Interviewer: The target is a DUF4258 domain-containing protein from Micromonosporaceae.

Its sequence is: MPLVRIHLDTDRTTARRVLQLHREGRIHHESREAARDQALRQGRTPAGDPVFVGITNGRRDVQLLYDVEVYTDATR

The starting minibinder is: SEELTEDEEDHIELLREHLMMVHPEAARMSPEEVVVRYAQLLPGREPRSDYSDEELERAFEEEFGENEEPNRPLRRLFRRYLRRRRQ

Here is the predicted structure of the unmutated complex.
Amino acid sequence: MPLVRIHLDTDRTTARRVLQLHREGRIHHESREAARDQALRQGRTPAGDPVFVGITNGRRDVQLLYDVEVYTDATR
Amino acid sequence: SEELTEDEEDHIELLREHLMMVHPEAARMSPEEVVVRYAQLLPGREPRSDYSDEELERAFEEEFGENEEPNRPLRRLFRRYLRRRRQ
Repeated sequence: MPLVRIHLDTDRTTARRVLQLHREGRIHHESREAARDQALRQGRTPAGDPVFVGITNGRRDVQLLYDVEVYTDATR
Repeated sequence: SEELTEDEEDHIELLREHLMMVHPEAARMSPEEVVVRYAQLLPGREPRSDYSDEELERAFEEEFGENEEPNRPLRRLFRRYLRRRRQ
């Protein structure tokens, strides 16, 4: 099942909280759901929960990176 | 001079914090090393010291090349790392 990497625009405060929760083995639910929603807006159907994988620069501040398993278009 | 701004330093420290979860030695890395190692981390690769310059460039471009303008500070650090490595 293919993976899609979602780049979610956010600010450094939110990114630091996501990282803090990740260190504690916990989920930042608001960002995970936003990543799911963004995959849907890109026309992909998530097959599981998005997984936090890292942080990179964004156009305004930073981006959270989530990997999301998605269904293939072959189901047509 | 090629000094980092406070904003750039804060961003590097965020990457360092994440990198330290799997690489505690990141606490002692230069900013240049943090950028290089973090680019290896993002695709799920093992951070290794034996990558070639070409492999390091590929990893950096795959992870940071898409947003050229916001990643300009990271690219500057990456180029500095390669420059030092060749000496």

Every structure and binding outcome here comes from computation rather than experiment.

In the binder's first helix, His11 rests against target Asn57 and hydrogen-bonds to it. Does His11 to Leu help or hurt?

Designer: It helps greatly in the prediction, and becomes the incumbent. Leu11 still lies against target Asn57, without the hydrogen bond. Binder Glu66 gains a bond to target His7, while binder Asn71 loses some contact with Asn57. Leucine may fit this setting better or steady the helix.

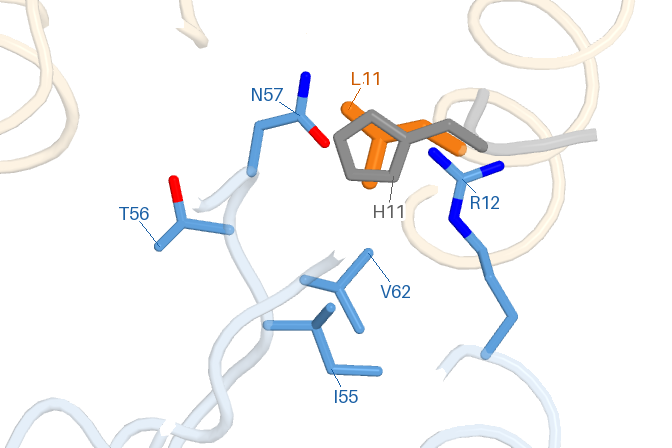
His11 to Leu, with the old side chain gray, the new one orange, and target Arg12, Ile55, Thr56, Asn57 and Val62 blue. Each close-up shows one of several predicted models, with close polar atoms joined by dashes; the text follows the consensus of the predictions, so the two can differ.

Interviewer: Assume Leu11 to His, beside target Asn57, is combined with His23 to Leu, in a binder loop with no lasting target contact. Is binding predicted to drop?

Designer: Yes, sharply, and the binder can no longer be placed reliably. This is the starting design with only position 23 changed, so His23 may support the fold, although undoing Leu11 could explain much of the drop. The incumbent stays.

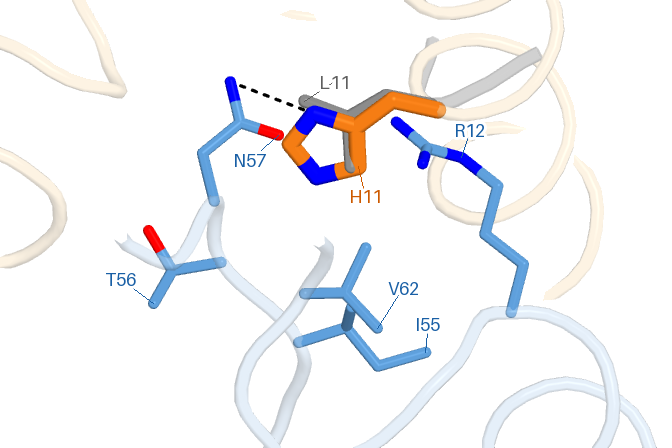
Leu11 to His, with target Arg12, Ile55, Thr56, Asn57 and Val62.

Interviewer: In the first helix, binder Leu11 touches target Asn57 and binder Leu14 touches target Arg16. Imagine the incumbent with Leu11 to Glu and Leu14 to Phe. How would its affinity compare?

Designer: Predicted affinity is much lower, with no dependable binding position, so neither is kept. A partly buried charge or an oversized ring could be responsible, but this round cannot separate them.

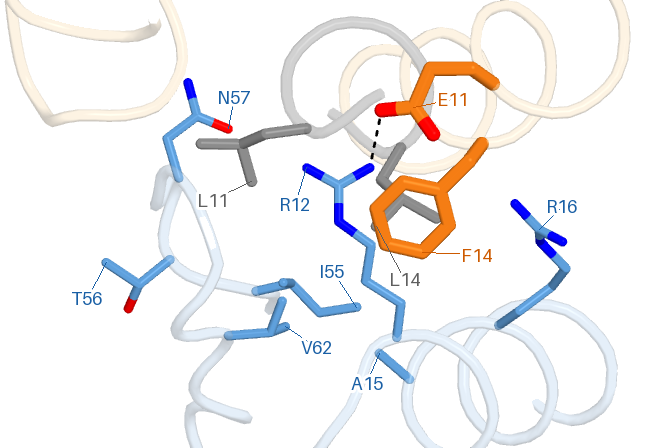
Leu14 to Phe and Leu11 to Glu, with target Arg12, Ala15, Arg16, Ile55 and Asn57.

Interviewer: Binder Asp10, also in that helix, forms a salt bridge with target Arg12. After Asp10 to Leu, plus Leu11 to Tyr beside target Asn57, does binding go down?

Designer: Yes, predicted binding falls steeply, and the docking becomes uncertain. Removing a charge pair while adding bulk next door may be too disruptive. Both mutations are dropped.

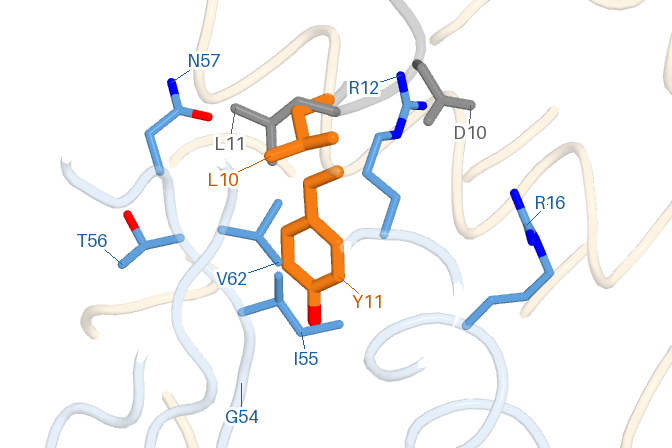
Asp10 to Leu and Leu11 to Tyr, with target Arg12, Arg16, Ile55 and Asn57.

Interviewer: In the binder's third helix, Tyr38 hydrogen-bonds to the backbone of target Ile55, and Leu42 grazes target Arg5, Val53, Gly54 and Leu65. How would you describe the impact of Tyr38 to Trp with Leu42 to Asp?

Designer: Strongly negative, as modelled, so the incumbent holds. No convincing complex emerges. Tryptophan lacks tyrosine's hydroxyl, and aspartate brings charge to a largely nonpolar patch, so either could be at fault.

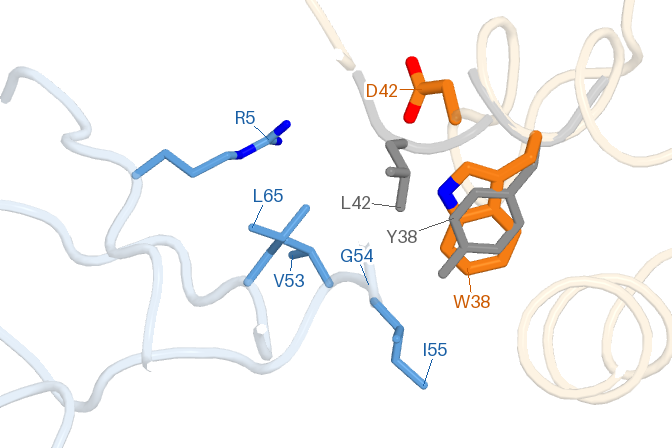
Tyr38 to Trp and Leu42 to Asp, overlaid on the incumbent's pose, with target Arg5, Val53, Gly54, Ile55 and Leu65.

Interviewer: Glu63, in the binder's fourth helix, forms a salt bridge with target Arg5. Binder loop residue Asn71 hydrogen-bonds to target Thr56 and the Asn57 backbone. Does Glu63 to Gln with Asn71 to Lys help or hurt?

Designer: Neither, by prediction, and the incumbent stays. Gln63 only brushes target Arg5 and Thr56, and Lys71 finds no steady partner. Target Asn57 loses binder Pro70 but picks up binder Glu68 and Leu74, so losses and gains may cancel.

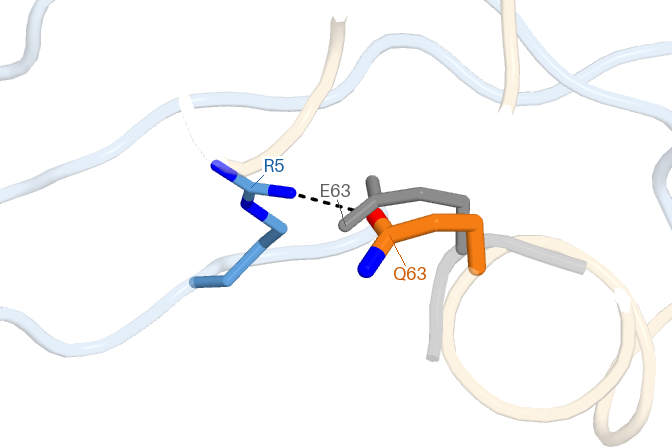
Glu63 to Gln, with target Arg5.

Interviewer: Binder Asp10 pairs with target Arg12, and Phe64 in the fourth helix leans on target Thr56. Assume Asp10 to Ala and Phe64 to Tyr are introduced. Is binding predicted to drop?

Designer: Yes, it is predicted to drop, so both are discarded. Ala10 touches Arg12 without pairing charges, and Tyr64 hardly reaches Thr56. Binder Glu66, Asn67 and Asn71 also lose hydrogen bonds. The missing salt bridge or a shifted loop could explain it.

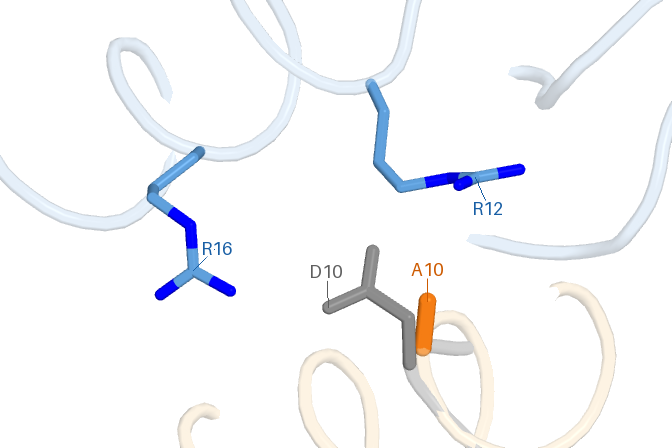
Asp10 to Ala, with target Arg12 and Arg16.

Interviewer: Leu15, in the binder's first helix, sits against target Ile55. Imagine changing only Leu15 to Lys. How would affinity compare?

Designer: It is predicted to be lower than the incumbent's. Lys15 still meets Ile55, but binder Asn67 and Asn71 lose their bonds to the backbone of target Asn57. In this arrangement, lysine seems to bring a charge near a nonpolar side chain without finding a polar partner.

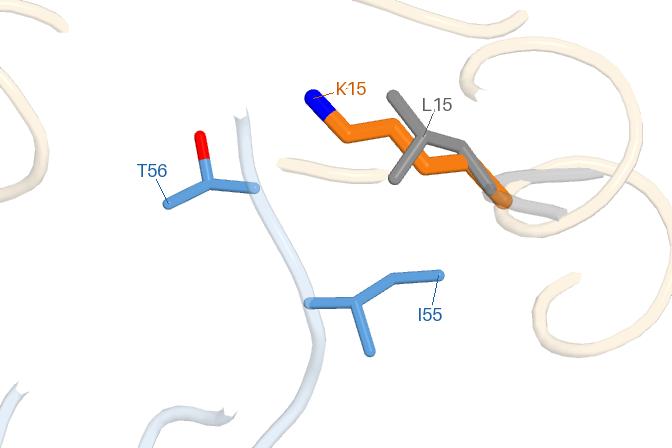
Leu15 to Lys, with target Ile55 and Thr56.

Interviewer: Back on the incumbent, Leu14 lies along target Arg16, and Leu42 skims the patch around target Val53 and Leu65. After Leu14 to Glu and Leu42 to Glu, does binding go down?

Designer: Yes, a long way in the prediction, leaving no trustworthy pose, and neither is kept. Nearby target arginines might seem to invite acids, but arginine also has a hydrocarbon stem, and one or both sites probably need nonpolar contact.

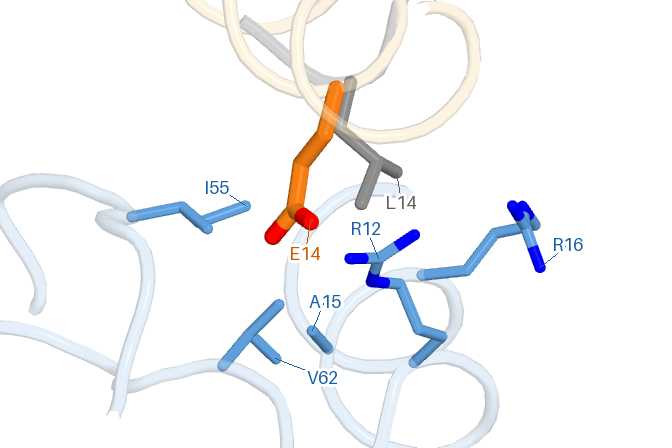
Leu14 to Glu, overlaid on the incumbent's pose, with target Arg12, Ala15, Arg16, Ile55 and Val62.

Interviewer: Leu77, in the binder's fifth helix, makes no consistent contact with the target. What is the impact of Leu77 to Ala?

Designer: Strongly negative for predicted binding, so leucine stays. Ala77 makes no steady contact either, yet binder Glu66 and Asn71 lose bonds to target His7 and Asn57. Direct contacts don't explain this. Leu77 may brace the fold that positions those binder residues.

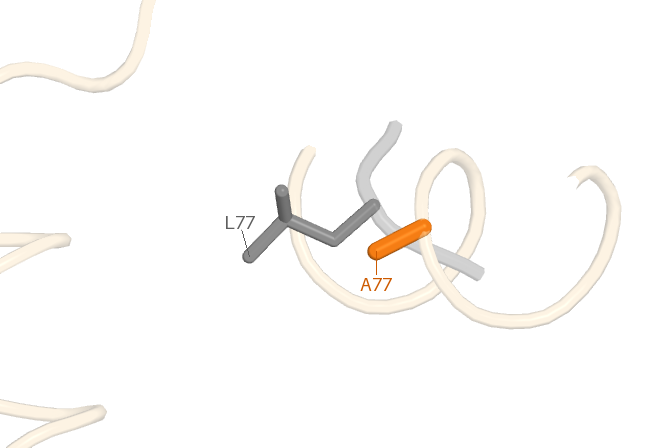
Leu77 to Ala, with no target residue near enough to draw.

Interviewer: Binder Leu15 contacts target Ile55, and binder Glu63 pairs with target Arg5. Does Leu15 to Trp with Glu63 to Tyr help or hurt?

Designer: It hurts predicted binding, and the incumbent stands. Trp15 touches Ile55 and bonds to its backbone, but Tyr63 only grazes target Arg5 and Thr56. Binder His18 and Phe64 lose their packing against target Phe52 and Thr56. The larger rings may unsettle their neighbours, outweighing even a new salt bridge from binder Glu17 to target Arg23.

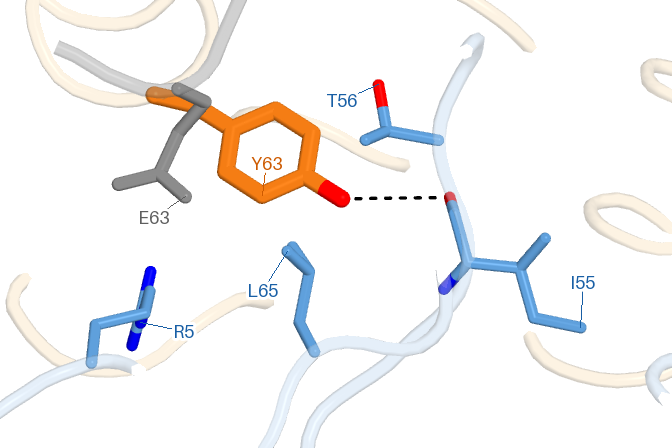
Glu63 to Tyr, with target Arg5, Ile55, Thr56 and Leu65.

Interviewer: Glu25, in the binder's second helix, has no regular partner on the target. Assume Glu25 to Gly is introduced. Is binding predicted to drop?

Designer: No, it's predicted to stay level. Glycine has no partner either, so this position appears to contribute little. The incumbent keeps Glu25.

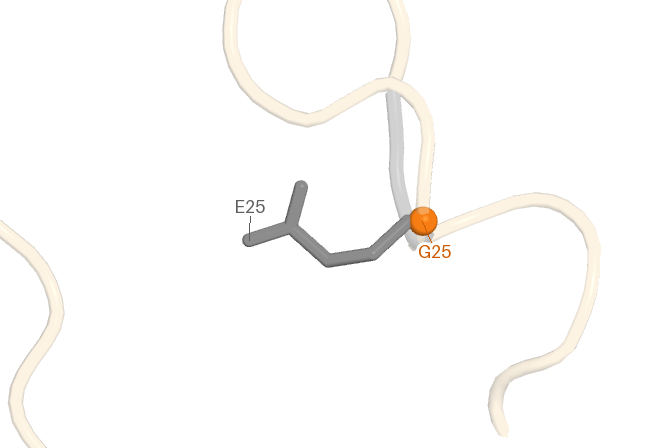
Glu25 to Gly, with no target residue near enough to draw.

Interviewer: Binder Leu42 lightly touches target Arg5, Val53, Gly54 and Leu65. Imagine a version differing only by Leu42 to Tyr. How would its affinity compare?

Designer: Modelled affinity is lower, so Leu42 remains. Tyr42 presses against target Arg5, Val53 and Asp67, and hydrogen-bonds to that aspartate. These added contacts don't explain the decline, though a flat ring may suit the patch less than a branched side chain does.

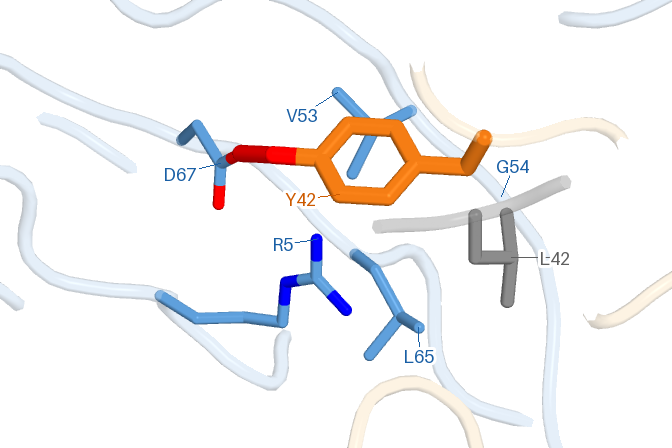
Leu42 to Tyr, with target Arg5, Val53, Gly54, Leu65 and Asp67.

Interviewer: The incumbent still has Leu15 against target Ile55 and Glu63 paired with target Arg5. After Leu15 to Lys and Glu63 to Gln together, does binding go down?

Designer: No, predicted binding rises greatly, making this the incumbent. Lys15 hydrogen-bonds to target Asn57, and binder Gln63 to target Arg5. Binder Leu11 shifts from target Asn57 to Arg12. Lys15 alone hurts, and Gln63 with Lys71 is neutral, so the gain seems to depend on context, perhaps an arrangement that gives the lysine a polar partner.

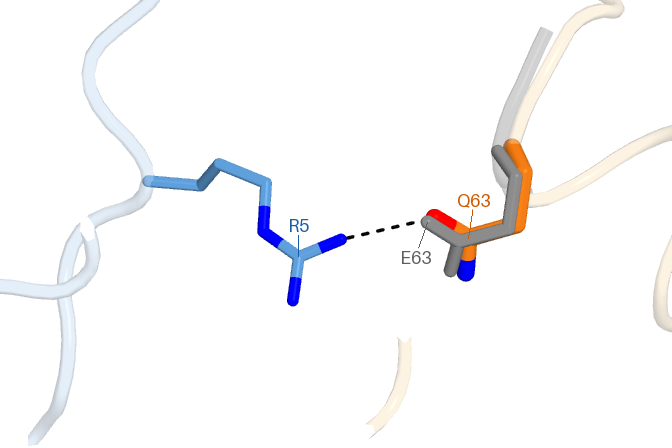
Glu63 to Gln, with target Arg5.

Interviewer: Binder Leu42 now nestles against target Gly54 and Leu65, with a backbone hydrogen bond to target Arg5. How would you describe the impact of Leu42 to Phe?

Designer: Very negative, the prediction says, and it is not kept. Phe42 manages only faint contact with target Val53. Both residues are hydrophobic, so shape probably matters here, as the tyrosine round also suggests.

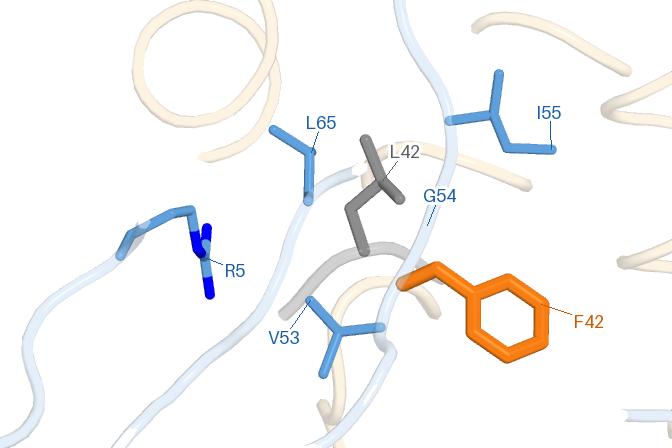
Leu42 to Phe, with target Arg5, Val53, Gly54, Ile55 and Leu65.

Interviewer: In the binder's first helix, Asp7 forms a salt bridge with target Arg12, and Asp10 with target Arg12 and Arg16. Does Asp7 to Glu with Asp10 to Glu help or hurt?

Designer: It hurts computed binding, so the aspartates stay. Glu10 keeps both bridges, but Glu7 merely rests against Arg12. The charges are unchanged, which suggests that side-chain length matters at one or both positions.

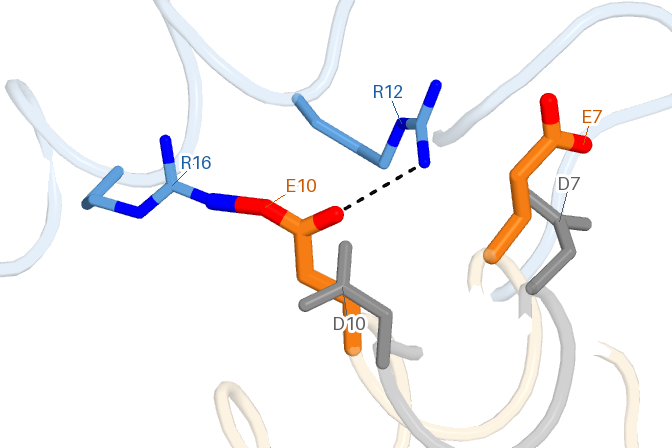
Asp10 to Glu and Asp7 to Glu, with target Arg12 and Arg16.

Interviewer: Binder Leu11 lies against target Arg12, and Pro43 in the third helix just brushes target Arg5. Assume Leu11 to His and Pro43 to Ala are introduced. Is binding predicted to drop?

Designer: No, it's predicted to rise, and both join the incumbent. His11 contacts target Arg12 and Asp61 and hydrogen-bonds to target Asn57, while Ala43 has no lasting contact. Histidine may suit the interface now that binder Lys15 and Gln63 are present, or replacing proline may ease the helix. This round isolates neither.

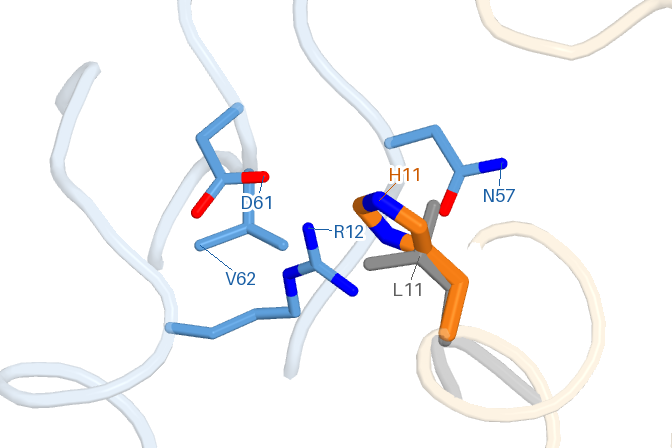
Leu11 to His, with target Arg12, Asn57, Asp61 and Val62.

Interviewer: Binder Tyr38 hydrogen-bonds to the backbone of target Ile55. After Tyr38 to Phe, does binding go down?

Designer: Yes, predicted binding drops heavily, so tyrosine stays. Phe38 touches Ile55 but cannot make the bond, and binder Leu42 loses its packing on target Gly54. Only a hydroxyl is removed, so that bond probably anchors the third helix to the target strand.

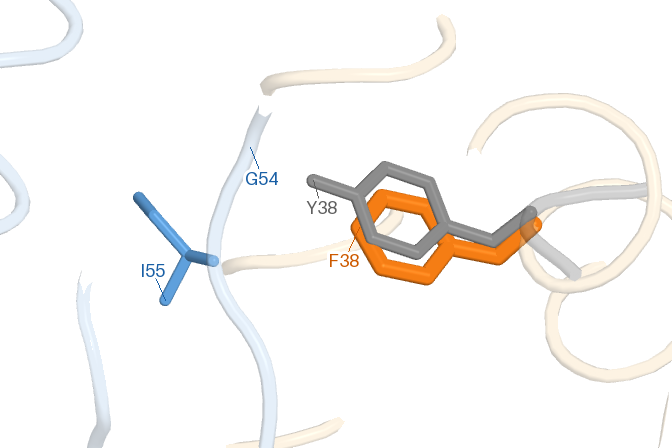
Tyr38 to Phe, with target Gly54 and Ile55.

Interviewer: Which design comes out best overall?

Designer: The one carrying Leu15 to Lys, Pro43 to Ala and Glu63 to Gln, with position 11 back at histidine. It is predicted to bind far better than the start, with a confidently modelled interface.

Its sequence is: SEELTEDEEDHIELKREHLMMVHPEAARMSPEEVVVRYAQLLAGREPRSDYSDEELERAFEEQFGENEEPNRPLRRLFRRYLRRRRQ

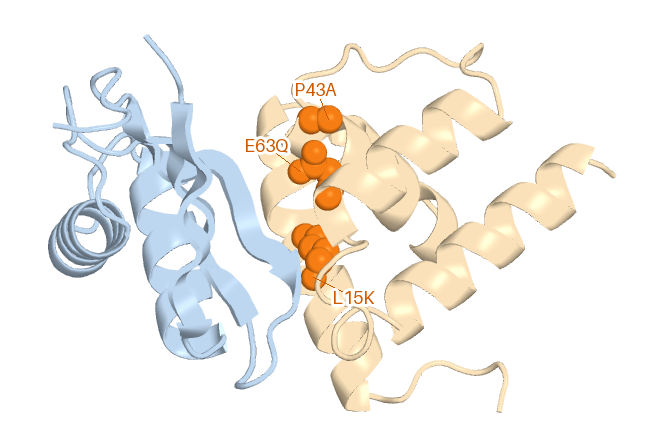
The whole final complex, with the target pale blue, the binder pale orange, and side chains that differ from the start as orange spheres.

Interviewer: What does this target want from a binder?

Designer: Along the target's strands, the predictions favor binder Tyr38, whose hydroxyl reaches the backbone of target Ile55, and binder Leu42 against target Val53, Gly54 and Leu65. Facing target Arg12 and Arg16, they favor short acids at binder positions 7 and 10 and leucine at 14, though that evidence comes from paired mutations.

They also favor binder Lys15 and Gln63 together, hydrogen-bonding to target Asn57 and Arg5. Position 11 depends on its surroundings: leucine does better in the starting design, while histidine does well alongside that pair and Ala43. Binder Phe64 and Pro70 add packing from target Thr56 through Arg59.

The predictions argue against aromatic rings at binder position 42, and probably acids there too, against losing the Tyr38 hydroxyl, and against shrinking Leu77, which seems to support the interface indirectly.